Mutating a minibinder against nicotinamide-nucleotide adenylyltransferase

The target was nicotinamide-nucleotide adenylyltransferase: MKKSTRALFLGRFQPYHNGHDAVIRKITAEVNELIIAVGSAQYSHTLRDPFTAGERIMMITRALAGLKSTKYVLPIEDIEQNALYVAHIRRLTPAFDLVYSNNSLVIRLFEEAGIAVKQLPLIDRGHLWGTKIRDLMTQGGLWQTYVPPAVCTIIEEIGGIERLQQIQQSDLLSTGPSSSASSPRRGESD

The starting minibinder was: MSETYIPGLFGPYEDEEGRLWALIAVYRDTPGEPPVKLDEKEVEIEDDDAEARALAEAFVEEHE

Backbone model:
Amino acid sequence: MKKSTRALFLGRFQPYHNGHDAVIRKITAEVNELIIAVGSAQYSHTLRDPFTAGERIMMITRALAGLKSTKYVLPIEDIEQNALYVAHIRRLTPAFDLVYSNNSLVIRLFEEAGIAVKQLPLIDRGHLWGTKIRDLMTQGGLWQTYVPPAVCTIIEEIGGIERLQQIQQSDLLSTGPSSSASSPRRGESD
Amino acid sequence: MSETYIPGLFGPYEDEEGRLWALIAVYRDTPGEPPVKLDEKEVEIEDDDAEARALAEAFVEEHE
């Protein structure tokens, strides 16, 4: 029964890029259905998280429009209590029996819950690519070849480059410390 | 209406043996239709972003 396998892949997708696209296509070749969880869904309009969850859902949906596999693109907000992480995700998703992740905390949490995890070592080893792409966008570099064409179109349509540059200018003009150095949160593919 | 061909690129990234790779891709863009990924492959490279970009452009030319 090939159709019984449903997997989860979680990432921030800030933005969805060619590395993400290749990984997803490899996964869909070996599972019947894929849940694509858009993590850190509550954040947007910062240098680190420039795009809303809805914009990221649109990027993924349009980039994969020609892929026939059943896909569920779902926003998942961060949660602070790691012990509740698996339950939090399961509450918001269809049932799944396999997780794809290279994140060691995610692997541990799902394995403790008795859910199989498979790693994708080659492509995900470029683990700062979201940051590198955003830096290119901010600096006026050649970011377009690193994302699917549909994503490039969306970023241009929403004025995404201008958004990033305006945020950077606003941050430079800030007079008070927003000295809330929040701890970074990492649990998704970048 | 003429279709166009667009390169895609990701990398460099490293395997367990320390070899460097790039992902190269080709999309076909036909007016009035969503772009279609025609092909993609991983290629071994020597630590050079310019090499990876040149390979992606050559890959597009193979499909034109």
């Amino acid at each position: 029964m090939k159709k019984s396998t449903r997997a989860l892949f979680l990432g921030r997708f800030q933005p969805y890029h060619n590395g993400h696209d290749a990984v997803i296509r490899k996964i869909t070749a070996e599972v019947n259905e894929l849940i694509i969880a858009v993590g850190s869904a509550q954040y947007s309009h910062t240098l680190r998280d420039p795009f809303t969850a809805g914009e990221r859902i649109m990027m993924i949906t349009r980039a994969l429009a020609g892929l026939k596999s059943t896909k569920y693109v779902l926003p998942i907000e961060d949660i602070e209590q790691n012990a509740l992480y698996v339950a939090h995700i399961r509450r918001l998703t269809p049932a799944f029996d396999l997780v794809y992740s290279n994140n060691s905390l995610v692997i541990r949490l799902f394995e403790e819950a008795g859910i199989a995890v498979k790693q994708l070592p080659l492509i995900d080893r470029g683990h700062l690519w979201g940051t590198k792409i955003r830096d290119l966008m901010t600096q006026g570099g050649l970011w377009q070849t690193y994302v699917p064409p549909a994503v490039c179109t969306i970023i241009e349509e929403i004025g995404g480059i201008e958004r990033l540059q305006q945020i950077q200018q606003s941050d430079l003009l800030s007079t008070g410390p927003s000295s809330s150095a929040s701890s970074p949160r990492r649990g998704e593919s970048d | 209406m003429s279709e166009t061909y667009i390169p895609g690129l990701f990398g460099p990234y490293e395997d367990e043996e320390g070899r460097l790779w790039a992902l190269i891709a080709v999309y076909r863009d036909t007016p009035g239709e969503p772009p279609v990924k025609l092909d993609e492959k991983e290629v071994e490279i020597e630590d050079d972003d310019a090499e990876a970009r040149a390979l992606a452009e050559a890959f597009v030319e193979e499909h034109e």

Every structure, gain and loss described here was a computational estimate, not a measurement.

1. The first mutant was F10Q, with the starting design as the reference. F10, on the binder's first strand, rested its ring against the target's H17, N18, G19, I123 and W129. The mutant ranked far worse, and the model could not place it on the target with confidence. Glutamine probably lost the ring's nonpolar contacts while bringing an amide that is costly to bury without hydrogen-bond partners.

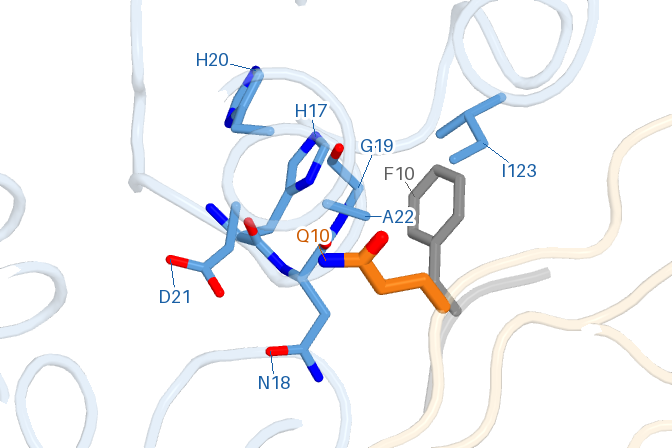
F10Q laid onto the reference pose, with the old side chain gray, the new one orange, and target residues including H17, N18, G19 and I123 blue. The close-ups each come from a single predicted structure, whose polar contacts are dashed; a bond that most other predictions lack is treated as absent in the text.

2. F10A+Y13F cut the same ring back to a methyl group and removed the hydroxyl from Y13, a second-strand binder residue touching target I123. The modelled interaction got much weaker. The binder shifted, leaving A10 against only target N18 and F13 against target L122 and W129. Binder Y27 also lost its contacts with target N18 and P148, and binder K37 its packing against target R25. Alanine may have been too small to hold the pose, although the mutations were not tested separately.

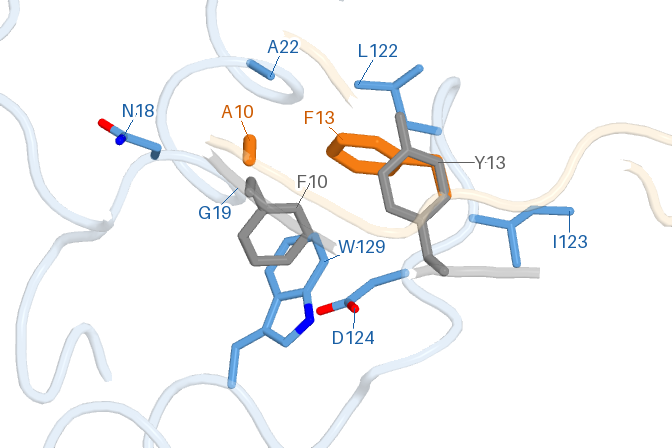
F10A+Y13F with target N18, G19, L122, I123 and W129.

3. G11M added a long side chain to a binder loop glycine that only grazed target W129 and Y146. By the model, this mutant was far less likely to bind, and no reliable pose emerged. Methionine may have crowded the target's aromatic rings, or the loop may have needed backbone angles that glycine adopts most easily.

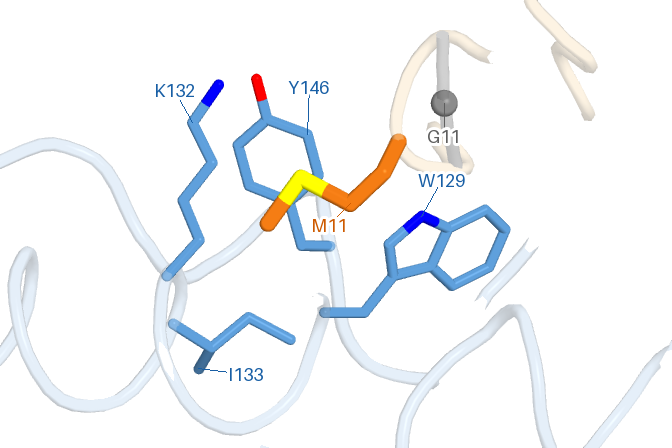
G11M beside target W129, K132, I133 and Y146.

4. F10K put a lysine where the binder's phenylalanine met target H17, N18, G19, I123 and W129. It scored far below the reference, with its position on the target left uncertain. Lysine has a nonpolar stem, but its charged tip prefers water and was presumably a poor match for this partly hydrophobic patch.

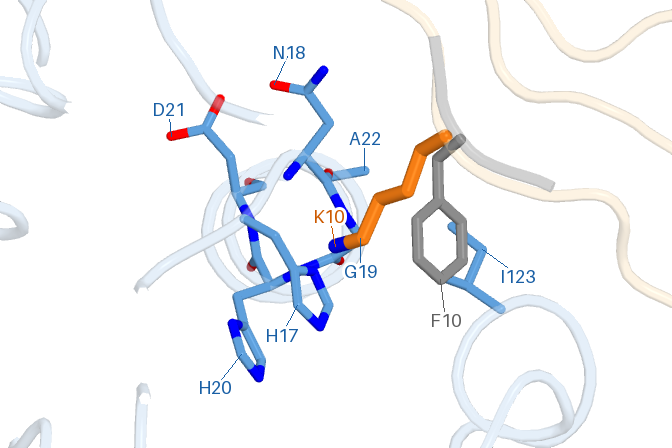
F10K laid onto the reference pose, near target H17, N18, G19 and I123.

5. G11V placed a short, branched side chain at the binder glycine that skimmed target W129 and Y146. The mutation was predicted to impair binding severely, and the model settled on no dependable arrangement. Valine branches right next to the backbone, so it could have both restricted the loop and taken up too much room.

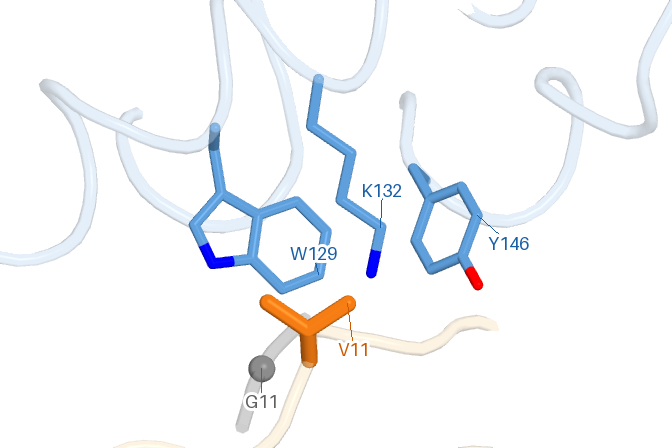
G11V next to target W129, K132 and Y146.

6. Y13K+K37Y changed the binder's second and fourth strands. Y13 had touched target I123, while K37 had formed a salt bridge with target D21 and lain against target R25 despite their like charges. The pair ranked far worse and could not be docked confidently. Losing the aromatic contact, losing the salt bridge or both might have been responsible.

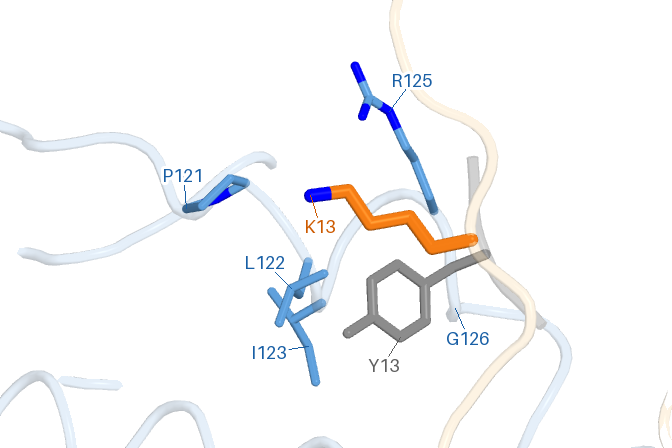
Y13K with target P121, L122, I123, R125 and G126.

7. F10Q+L23E replaced the binder's ring near target N18 and W129, along with the third-strand leucine that covered target A22. Predicted binding fell far below that of the reference, and there was no trustworthy pose to inspect. F10Q had already done this alone, so the result said little about L23E, although a carboxylate would be an unlikely partner for alanine's methyl group.

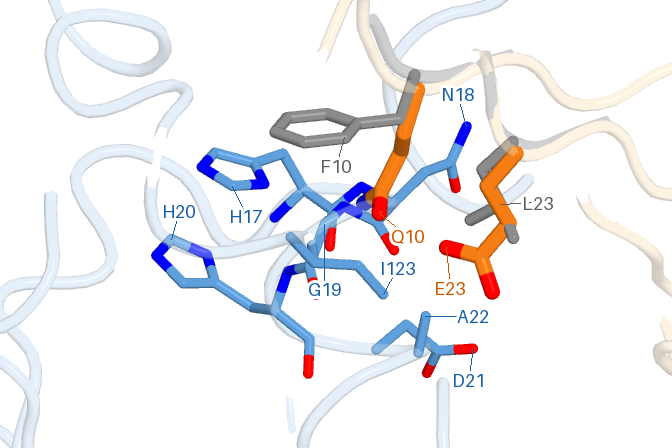
F10Q+L23E laid onto the reference pose, with target N18, G19, D21, A22 and I123.

8. L9R+F10N altered neighboring residues on the binder's first strand. L9 had leaned on target Y146, with its backbone hydrogen-bonded to target N18 and to the backbone of target T145, while F10 had occupied the patch beside it. The model judged the mutant much less likely to bind and found no convincing placement. Asparagine fitted the pattern of polar residues faring badly at position 10, but arginine's share could not be separated out.

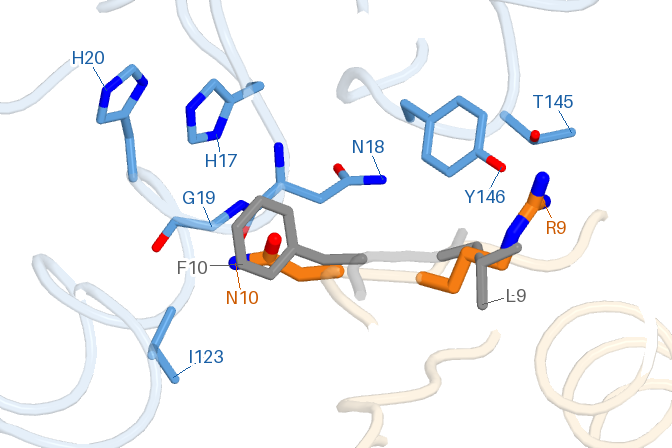
L9R+F10N laid onto the reference pose, with target H17, N18, I123, T145 and Y146.

9. Y27W enlarged an aromatic residue on the binder's third strand, where tyrosine had hydrogen-bonded to target N18 and sat against target P148 and P149. The modelled interaction got stronger, and this mutant became the reference. W27 gave up the hydrogen bond but kept the proline contacts and reached target D21. Elsewhere, binder P34 met target A65, and binder R53 gained a hydrogen bond to the backbone of target L142. Prolines pair well with aromatic faces, and the broader indole plausibly offered more than the hydroxyl had.

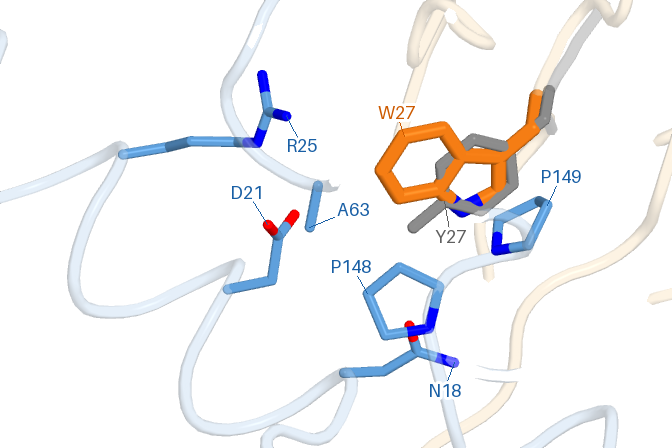
Y27W among target N18, D21, R25, P148 and P149.

10. L9V+G11I was built on the Y27W design. There, binder L9 contacted target T145 and Y146 and made backbone hydrogen bonds to target N18 and T145, while G11 lightly brushed target W129 and Y146. The mutant scored far below the reference. V9 kept the backbone bonds, and I11 reached target W129, K132, I133 and Y146, but binder R53 lost its hydrogen bonds to target L142 and T145. The contacts alone did not explain so large a drop. Strain from replacing the glycine would have been consistent with G11M and G11V, though V9 may have contributed.

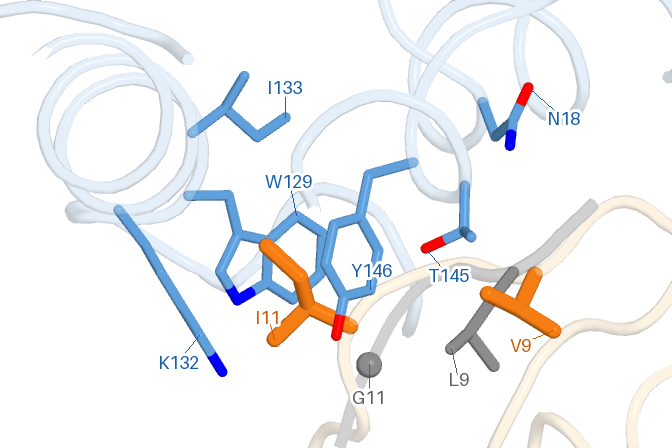
L9V+G11I with target N18, W129, K132, I133, T145 and Y146.

11. K37I exchanged the binder lysine that paired with target D21 and ran alongside target R25 for a branched hydrocarbon. It was predicted to impair binding greatly, and no pose could be trusted. Any relief from repulsion by R25 was apparently outweighed by the loss of the salt bridge or of lysine's long reach.

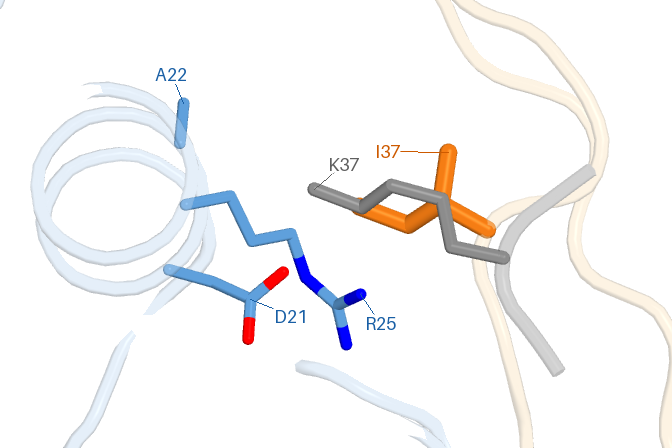
K37I laid onto the reference pose, beside target D21, A22 and R25.

12. P7Q+F10I changed the binder's first strand, where P7 had made only glancing contact with target T145 and F10 had touched target H17, N18, G19, I123 and W129. This mutant ranked better, and both mutations joined Y27W in the new reference. Q7 hydrogen-bonded to target T145, and I10 nestled against target H17, N18, W129 and Y146. The backbone of binder P12 gained a hydrogen bond to target W129 and binder E42 reached target L122, while binder R53 let go of target L142 and T145. Isoleucine seemingly supplied the nonpolar bulk that the earlier replacements lacked, and removing a proline may have relaxed the strand. Neither mutation was tested alone, so the credit belonged to the pair.

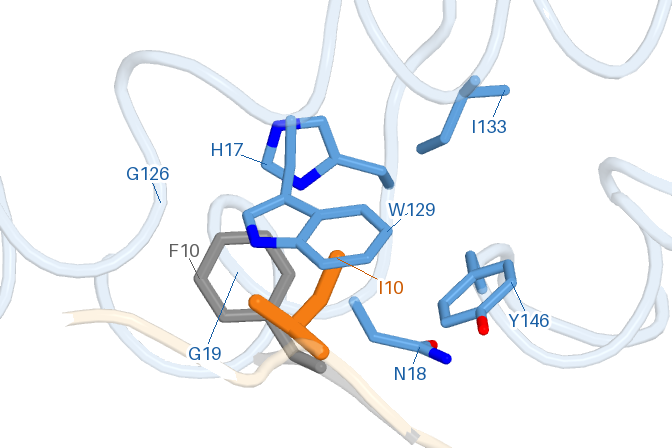
F10I among target H17, N18, W129, I133 and Y146.

13. L9P+E40D put proline at the binder leucine whose backbone bonded to target N18 and T145, and shortened the fourth-strand glutamate lying against target A22. The modelled interaction became much weaker. P9 lost those hydrogen bonds and hardly reached target Y146, while D40 still touched target A22 but sat near the like charge of target D21. The first strand's contacts rearranged: binder Q7 and G8 bonded to the backbones of target V147 and T145, respectively, and binder I6 and I10 lost target P149 and H17. Proline has no backbone NH to donate, which probably disrupted the pairing, and repulsion at D40 may have added to the cost.

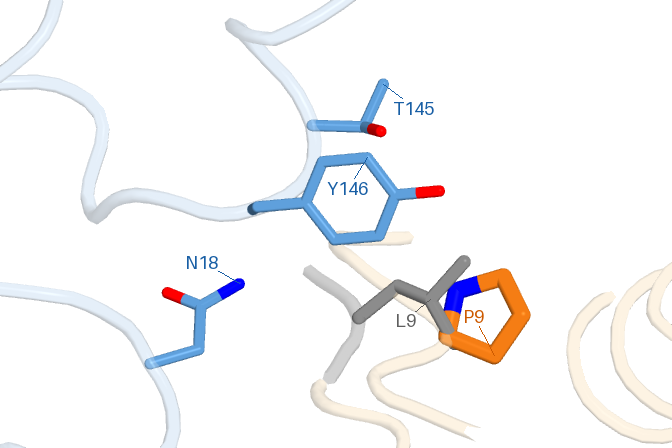
L9P next to target N18, T145 and Y146.

14. E40I offered target A22 a nonpolar neighbor in place of the binder glutamate that had rested on it. The mutant ranked worse, though less sharply than the previous one. I40 scarcely touched A22, and binder E42 lost target L122, even as binder P12 gained packing against target W129. Glutamate's longer, flexible chain may simply have reached the alanine more easily.

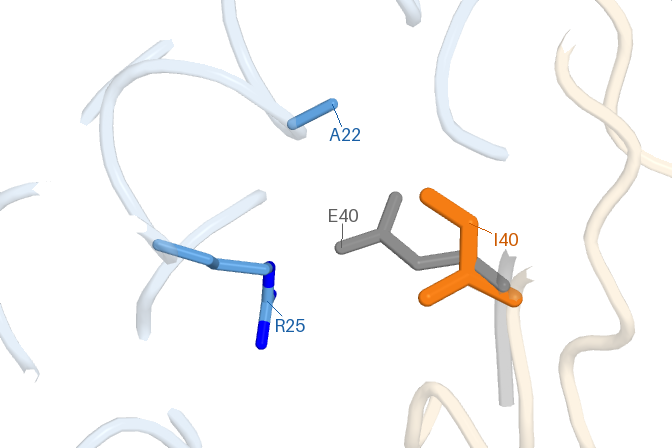
E40I near target A22 and R25.

15. K37I was tried again, now with P7Q+F10I also present and the binder lysine still paired with target D21 beside target R25. By the model, it was far less likely to bind than the reference, and its placement was again unresolved. The same result in two backgrounds supported the inference that the salt bridge helped position the binder.

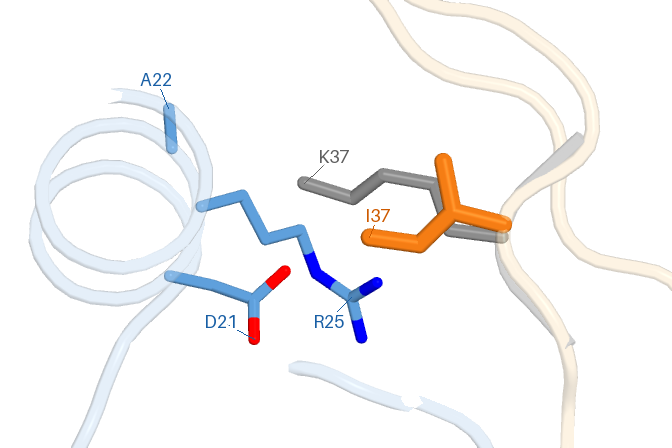
K37I overlaid on the reference pose, with target D21, A22 and R25.

16. R53W introduced an indole on the binder's helix, at an arginine that by now made only marginal contact with target Y146. It scored far below the reference and yielded no credible complex. So faint a contact did not account for the result. Tryptophan might have crowded the interface or disturbed the binder's own fold.

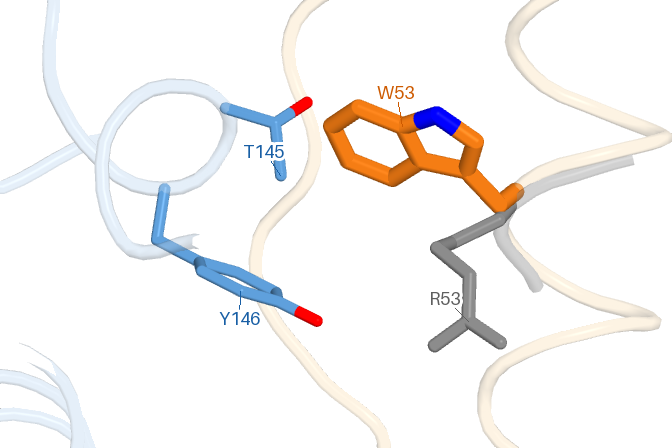
R53W laid onto the reference pose, near target T145 and Y146.

17. L9P was tested alone, at the binder residue that touched target T145 and Y146 and hydrogen-bonded through its backbone to target N18 and T145. The prediction was a large loss of binding, this time without a well-defined pose. Proline was therefore damaging even without E40D, most likely because it could not maintain the backbone pairing.

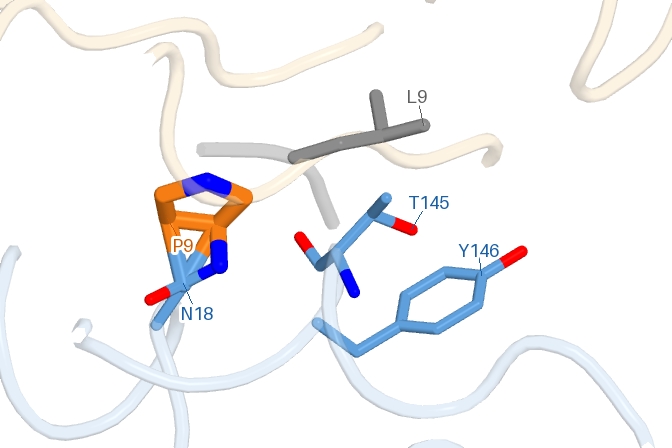
L9P with target N18, T145 and Y146.

18. G11V was revisited with isoleucine now at binder position 10, the glycine still only just reaching target W129 and Y146. The mutant ranked far worse and could not be positioned reliably. The smaller neighbor evidently had not made valine acceptable, again suggesting that the loop needed glycine's flexibility or small size.

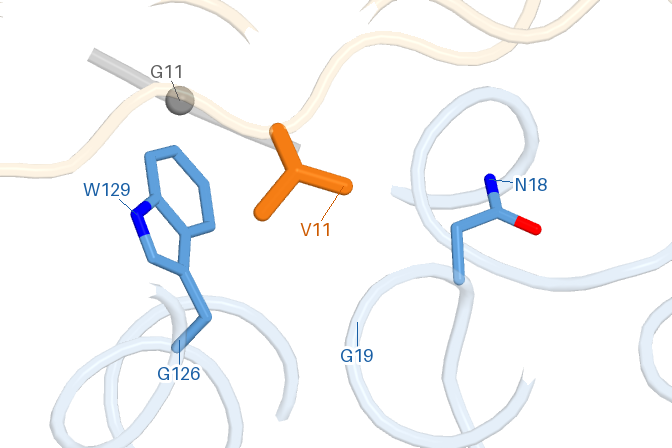
G11V laid onto the reference pose, near target N18, G19, G126 and W129.

The best design overall was mutant 12, carrying P7Q+F10I+Y27W. It ranked far better than the starting design, and its interface was predicted with confidence.

Its sequence was: MSETYIQGLIGPYEDEEGRLWALIAVWRDTPGEPPVKLDEKEVEIEDDDAEARALAEAFVEEHE

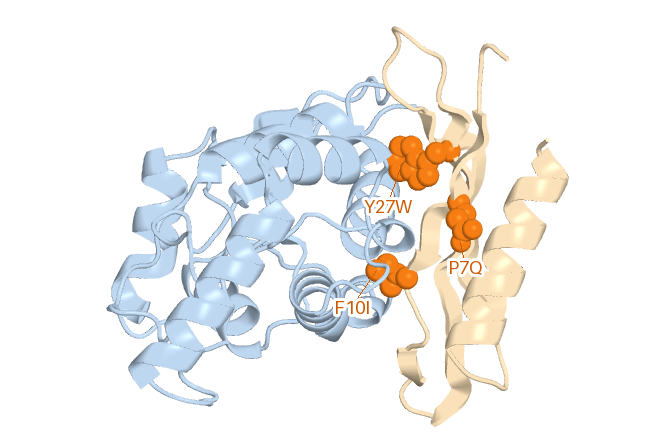
The whole final complex, with the target pale blue, the binder pale orange and the side chains changed by P7Q+F10I+Y27W as orange spheres.

Against this target, the predictions favored a binder whose first strand offered a free backbone at position 9 to target N18 and T145, with leucine resting on target Y146. Binder position 10 called for a sizeable hydrophobic side chain against target H17, N18 and W129. Phenylalanine served, and isoleucine did better when combined with a glutamine at position 7 that hydrogen-bonded to target T145. Glycine was preferred at binder position 11 over everything tried there.

On the binder's other strands, the model favored a broad aromatic at position 27 over target P148 and P149, with tryptophan ahead of tyrosine. It also favored lysine at 37 opposite target D21, and glutamate at 40 against target A22. The binder changes it argued against were proline at 9, polar or charged residues at 10 (and probably very small ones), added bulk at 11, isoleucine at 37 or 40, and tryptophan at 53. As positions 11 and 53 showed, a residue with little direct contact was not necessarily free to change.